The starting design is a 63-residue helical minibinder modelled against an N-terminal E2 ubiquitin-conjugating enzyme from Pancrustacea, possibly just one domain of that protein.

Target sequence: MSSVGRSMSKLSPSERRLQKELMSLIREPPPGVVVDSDQGENLSLWTINMTGAEGTLYEGEHFTLQFKFSPKYPFDSPEVTFIGPNIPVHPHVYSNGHICLSILTDDWSPALSVQTVCLSIVSMLSSCKEKKRPPDNSFYVKTCNKNPKKTKWWYHDDTV

Starting design: MSRRRLRRIFRRIRRIIRRHFGRRLRRYLERRLEEEEEAIRNGRNEGFSELFFFFLYLLFKFR

The structures here are computed, and every verdict on binding is a prediction from a modelled interface, with nothing measured.

The binder presents its second and third helices to the target. From helix 2, R24, L25 and Y28 gather around target P31, and L29 meets target L119. Helix 3 follows a target helix, with binder E50 near target S113 and T116, F54 and Y57 along the middle, and K61 and F62 at target S127. Binder F21, in a loop, rests against target S123. Each round mutates the template, the best design so far, and is compared with it.

## Round 1: L29->A

The mutation L29->A shortens the helix 2 leucine that lies against target L119. The variant is predicted to bind worse and is set aside. It has no reliable placement on the target, perhaps because alanine gives too little hydrophobic support to this contact or to the binder's own fold.

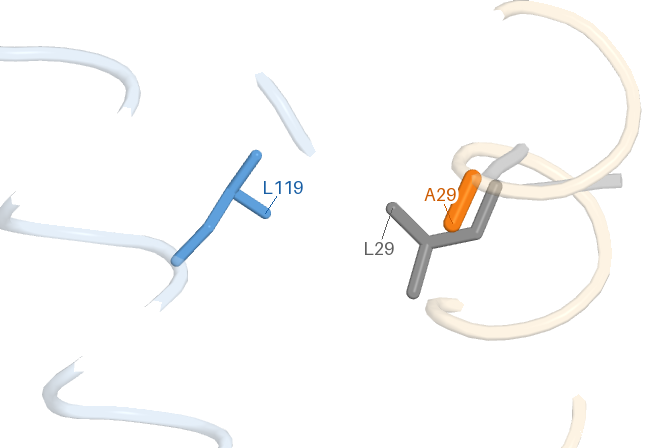
L29->A beside target L119, with the old side chain gray, the new one orange and target residues blue. Dashes in these pictures mark polar contacts in a single prediction; the text follows the consensus of the predictions, so the two can differ.

## Round 2: E50->Q/K61->L

Both mutations fall on helix 3. Binder E50 hydrogen bonds to target S113 and touches T116, while K61 hydrogen bonds to target S127 and the backbone of S123. The pair is predicted to bind far better and becomes the template.

Q50 now touches target A111 and makes a backbone hydrogen bond with T116. L61 settles against target S123, M124 and S127, and binder L29 loses contact with target L119. Burying leucine beside methionine plausibly beats tethering a flexible lysine there, but this round cannot divide the credit.

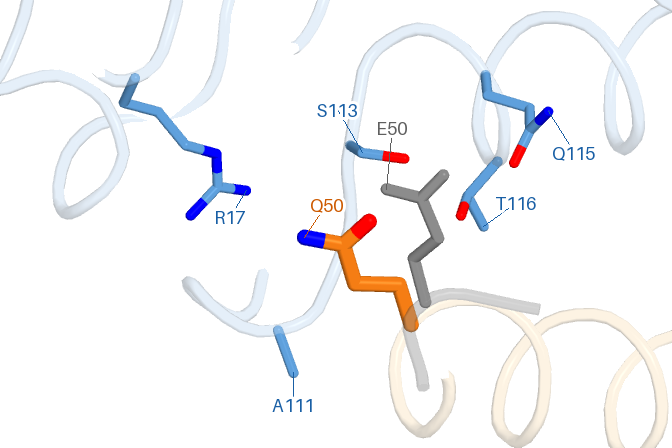
E50->Q with target R17, A111, S113, Q115 and T116.

## Round 3: Y28->I/L51->H

Binder Y28 covers target P30, P31 and L119 and hydrogen bonds to Q115, whereas L51 only grazes target Q115 and L119. With Y28->I/L51->H, predicted binding is much worse, and the template stays. No dependable pose emerges. Isoleucine lacks the flat ring that suits proline surfaces, and histidine brings polarity close to a target leucine, so either could be responsible.

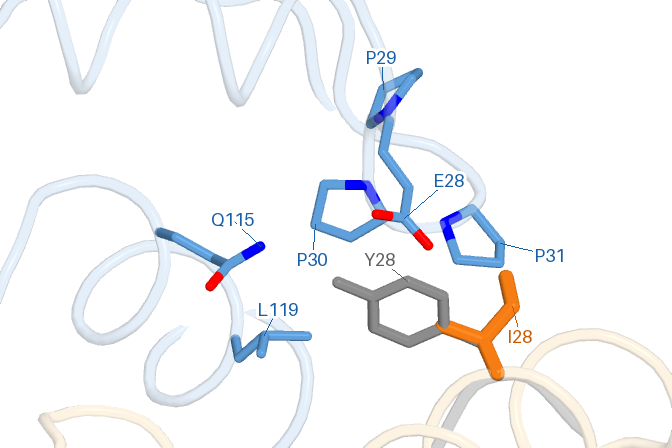
Y28->I laid onto the template's pose, with target E28, P29, P30, P31, Q115 and L119.

## Round 4: R24->G

R24->G removes a helix 2 side chain that leans on target P31. The variant is predicted to bind about as well and is not adopted. Glycine hardly reaches the proline, which suggests that the arginine's contact adds little.

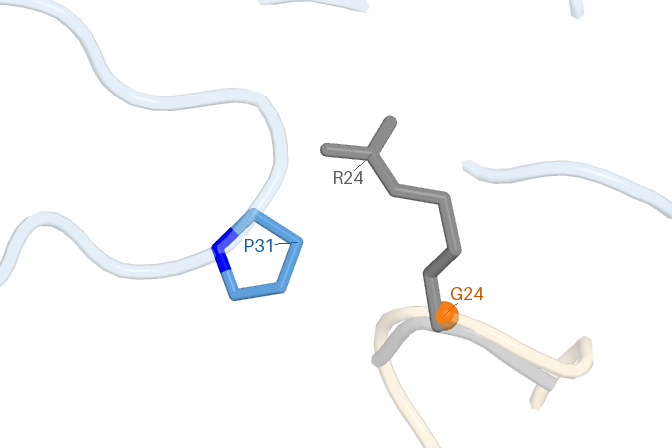
R24->G next to target P31.

## Round 5: Y57->F

Binder Y57 touches target L101, S120 and V160, and Y57->F takes away only its hydroxyl. Predicted binding is essentially unchanged, so tyrosine remains. F57 keeps target L101 and S120 but loses V160, while binder F54 picks up target T116. The hydroxyl appears dispensable.

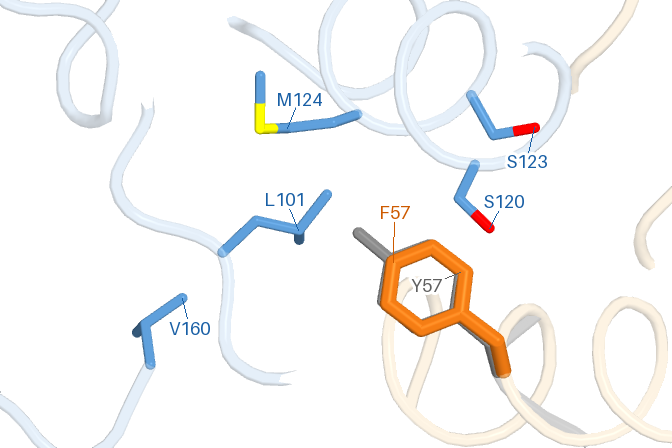
Y57->F among target L101, S120, S123, M124 and V160.

## Round 6: L25->S/Y57->F

The same change at binder Y57 now accompanies a serine in place of L25, which sits against target P31. This combination is predicted to bind far worse and is dropped. The model cannot place it with confidence. Since Y57->F alone was neutral, L25->S is the likely cause, probably because a small polar side chain cannot supply leucine's hydrophobic cover.

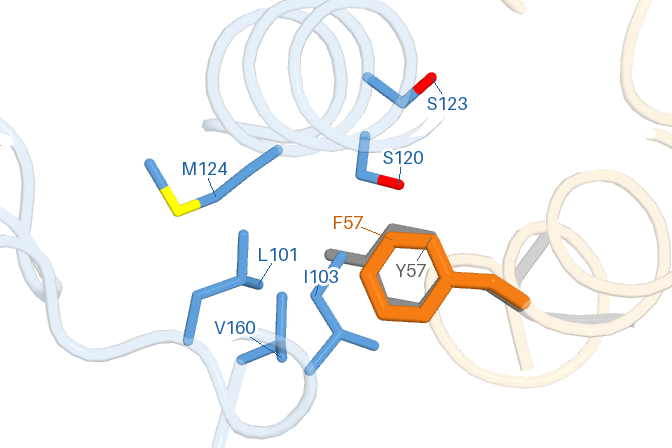
Y57->F with target L101, I103, S120, S123, M124 and V160.

## Round 7: L25->P/L58->A

L25->P/L58->A replaces the binder leucine at target P31 and another that only brushes target S123. The variant is expected to bind much worse, and neither mutation is kept. Its position on the target is uncertain. Proline may distort helix 2 as well as remove the leucine's contact, though the shortening of L58 could also contribute.

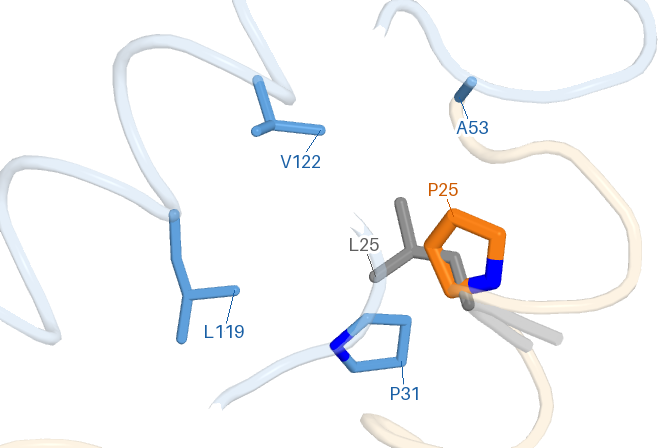
L25->P with target P31, A53, L119 and V122.

## Round 8: F21->V

In the template, the loop residue F21 spans target S123 and S126. On its own, F21->V is predicted to bind far worse, so phenylalanine stays. No trustworthy pose is found. Valine is also hydrophobic, which suggests that the ring's reach or shape matters here.

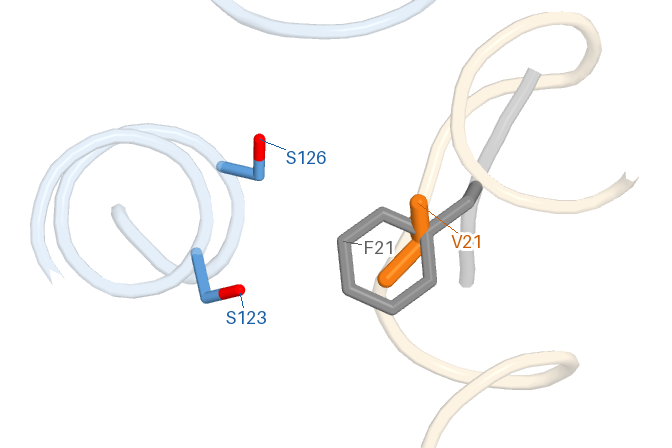
F21->V near target S123 and S126.

## Round 9: R32->E/L51->V

These mutations alter marginal contacts: binder R32 skims target Q115, and L51 skims target Q115 and L119. The pair is predicted to bind worse and is not carried forward. E32 remains at the fringe of target Q115, V51 just reaches T116, and binder F54 gains target T116. These small shifts do not explain the loss, which could come from the charge reversal or the shorter side chain.

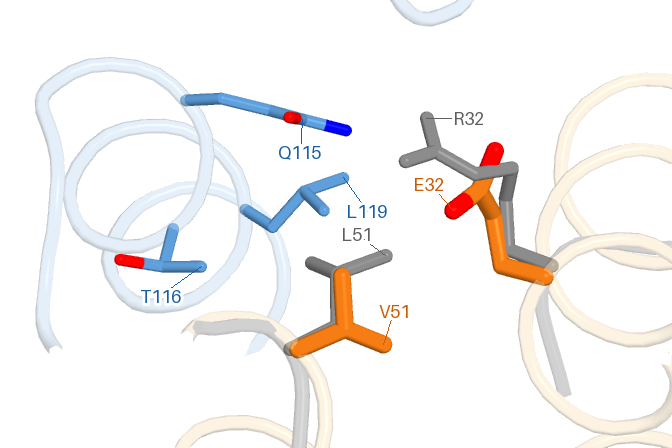
R32->E/L51->V with target Q115, T116 and L119.

## Round 10: L51->F

L51->F puts an aromatic ring where the binder's leucine makes only glancing contact with target Q115 and L119. The variant is predicted to bind better and takes over as the template.

F51 fits against target Q115, T116 and L119. Binder Q50 and F54 also gain packing against target T116, while Q50 leaves A111. The larger side chain probably fills space that leucine left open.

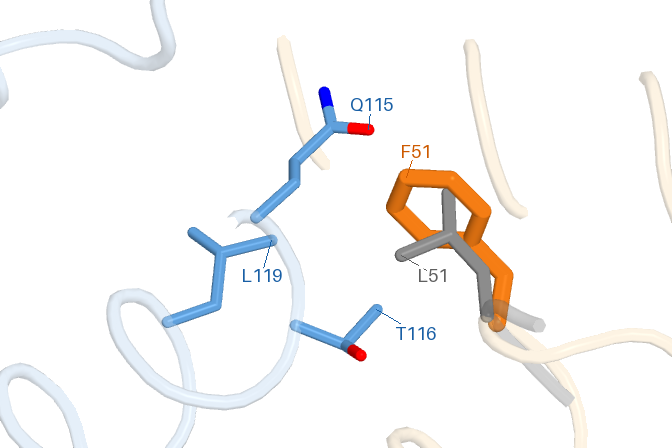
L51->F alongside target Q115, T116 and L119.

## Round 11: L61->S

Binder L61 lies across target S123, M124 and S127, and L61->S makes it small and polar. Predicted binding becomes far worse, and leucine is retained. S61 holds no consistent contact with the target. Despite the neighboring serines, this patch seems to need nonpolar bulk more than a hydroxyl.

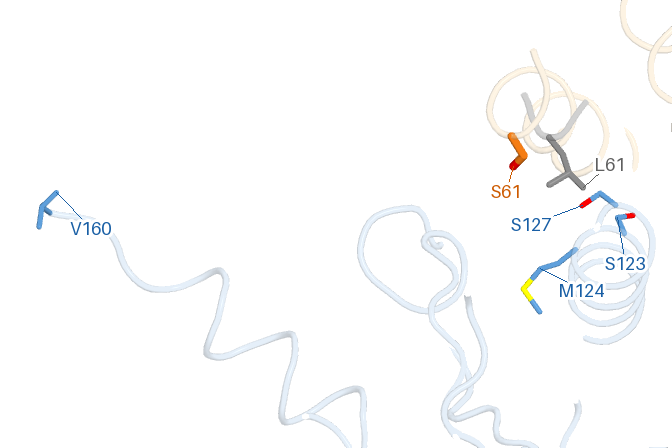
L61->S with target S123, M124, S127 and V160.

## Round 12: F54->T

F54->T replaces the helix 3 ring that covers target T116, L119 and S120. The variant is predicted to bind worse, leaving the template as it is. T54 still touches target L119 and hydrogen bonds to S120 and the backbone of T116, while binder Y57 gains target M124. The new hydrogen bonds apparently fail to make up for the surface the ring buried.

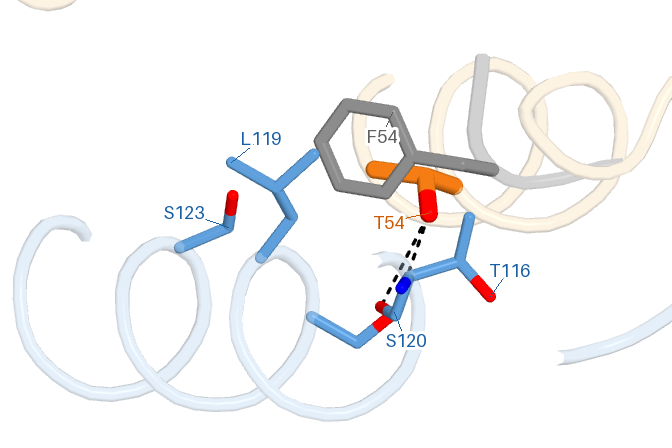
F54->T with target T116, L119, S120 and S123.

## Round 13: L61->R

L61->R substitutes a long, charged side chain for the binder leucine at target S123, M124 and S127. It is predicted to bind much worse and is discarded.

R61 keeps target M124 and S127 but loses S123. Elsewhere, binder Y57 hydrogen bonds to the backbone of target S120, and F62 reaches target S126. Arginine has the length that serine lacked, so the likely problem is placing a charge on a patch that prefers hydrophobic cover.

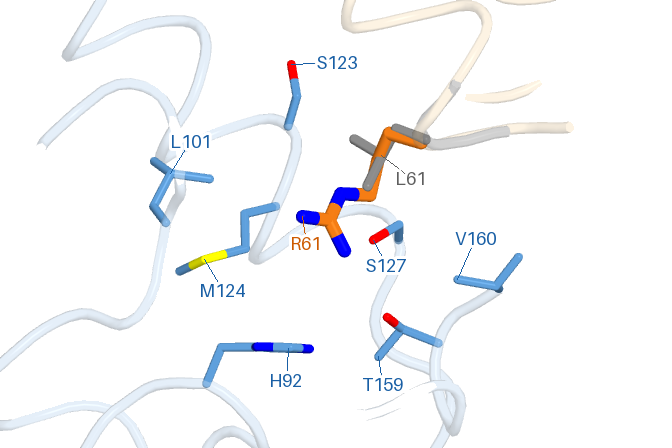
L61->R amid target H92, L101, S123, M124, S127, T159 and V160.

## Round 14: F62->K

Near the binder's C terminus, F62 rests against target S127. With F62->K, the design is expected to bind far worse, and the mutation is not kept. K62 only grazes target S127, binder H20 gains contact with that serine, and L61 loses target M124. The ring may help seat this end of the helix, including the neighboring leucine.

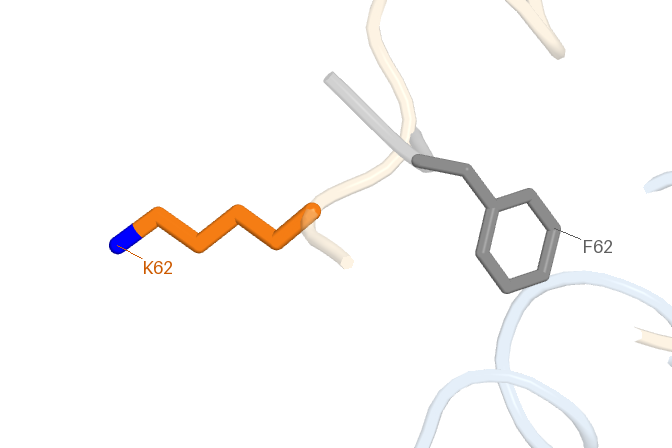
F62->K with the template laid onto the new pose, where no target residue is close enough to be drawn.

## Round 15: Q50->E

Q50->E restores the starting residue at a position where the template's glutamine hydrogen bonds to target S113 and T116 and lies against the latter. The variant is predicted to bind better and becomes the template.

E50 hydrogen bonds to target S113 and Q115 and still touches T116, although binder F51 loses that threonine. A carboxylate may suit the hydrogen bond donors and partial positive charge at the start of the target helix. This also suggests that K61->L drove the gain in round 2, although the comparison here includes F51.

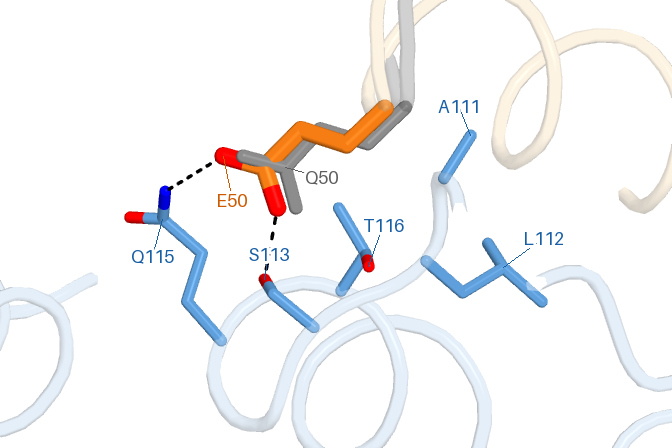
Q50->E with target A111, L112, S113, Q115 and T116.

## Round 16: F53->M/F62->H

Binder F53 touches target A111, and F62 touches target S127. Together, F53->M/F62->H are predicted to bind far worse, so both phenylalanines stay. M53 shifts to target L112, and H62 keeps S127. Binder F60 and L61 both lose target V160, and L61 also loses M124. The loosening resembles round 14 and may again reflect a polar residue at position 62, but the methionine's share is unknown.

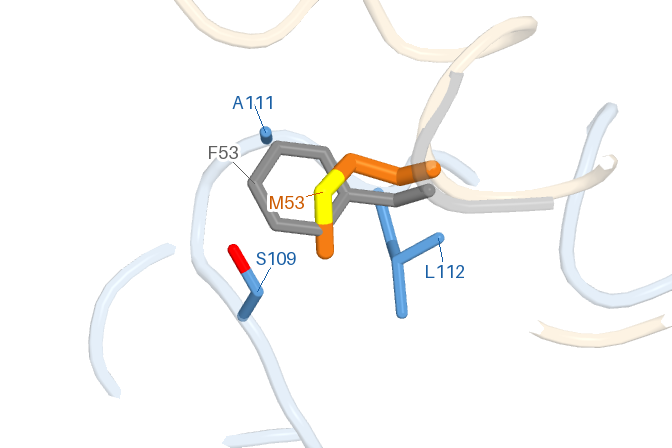
F53->M near target S109, A111 and L112.

## The final design and what the target favors

The best design overall comes from round 15. It differs from the start only by L51->F/K61->L and is predicted to bind far better, with a confidently modelled interface.

Final design: MSRRRLRRIFRRIRRIIRRHFGRRLRRYLERRLEEEEEAIRNGRNEGFSEFFFFFLYLLFLFR

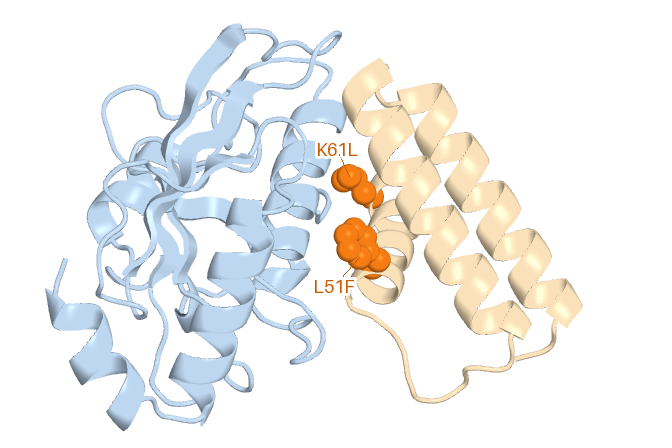
The final complex, with the target pale blue, the binder pale orange and the side chains that differ from the start as orange spheres.

The predictions favor hydrophobic cover along the target helix from Q115 to S127, even over its serines. On the binder, that means aromatic rings at 51 and 54 around target L119, leucine at 61 against target M124 and V160, and phenylalanines at 21 and 62 near target S126 and S127. At 50 they favor glutamate over glutamine, facing target S113 and Q115.

Binder L25 at target P31 looks worth preserving. So does its neighbor Y28, and also R32, which forms a salt bridge with target E28 in the final model, though neither of those was mutated alone. Binder R24 and the hydroxyl of Y57 appear to offer more freedom.

The predictions argue against shrinking binder positions 21, 29 and 54, putting serine or proline at 25, and placing polar or charged side chains at 61 or 62. Where hydrophobic bulk fits this surface, they favor keeping it over trading it for hydrogen bonds.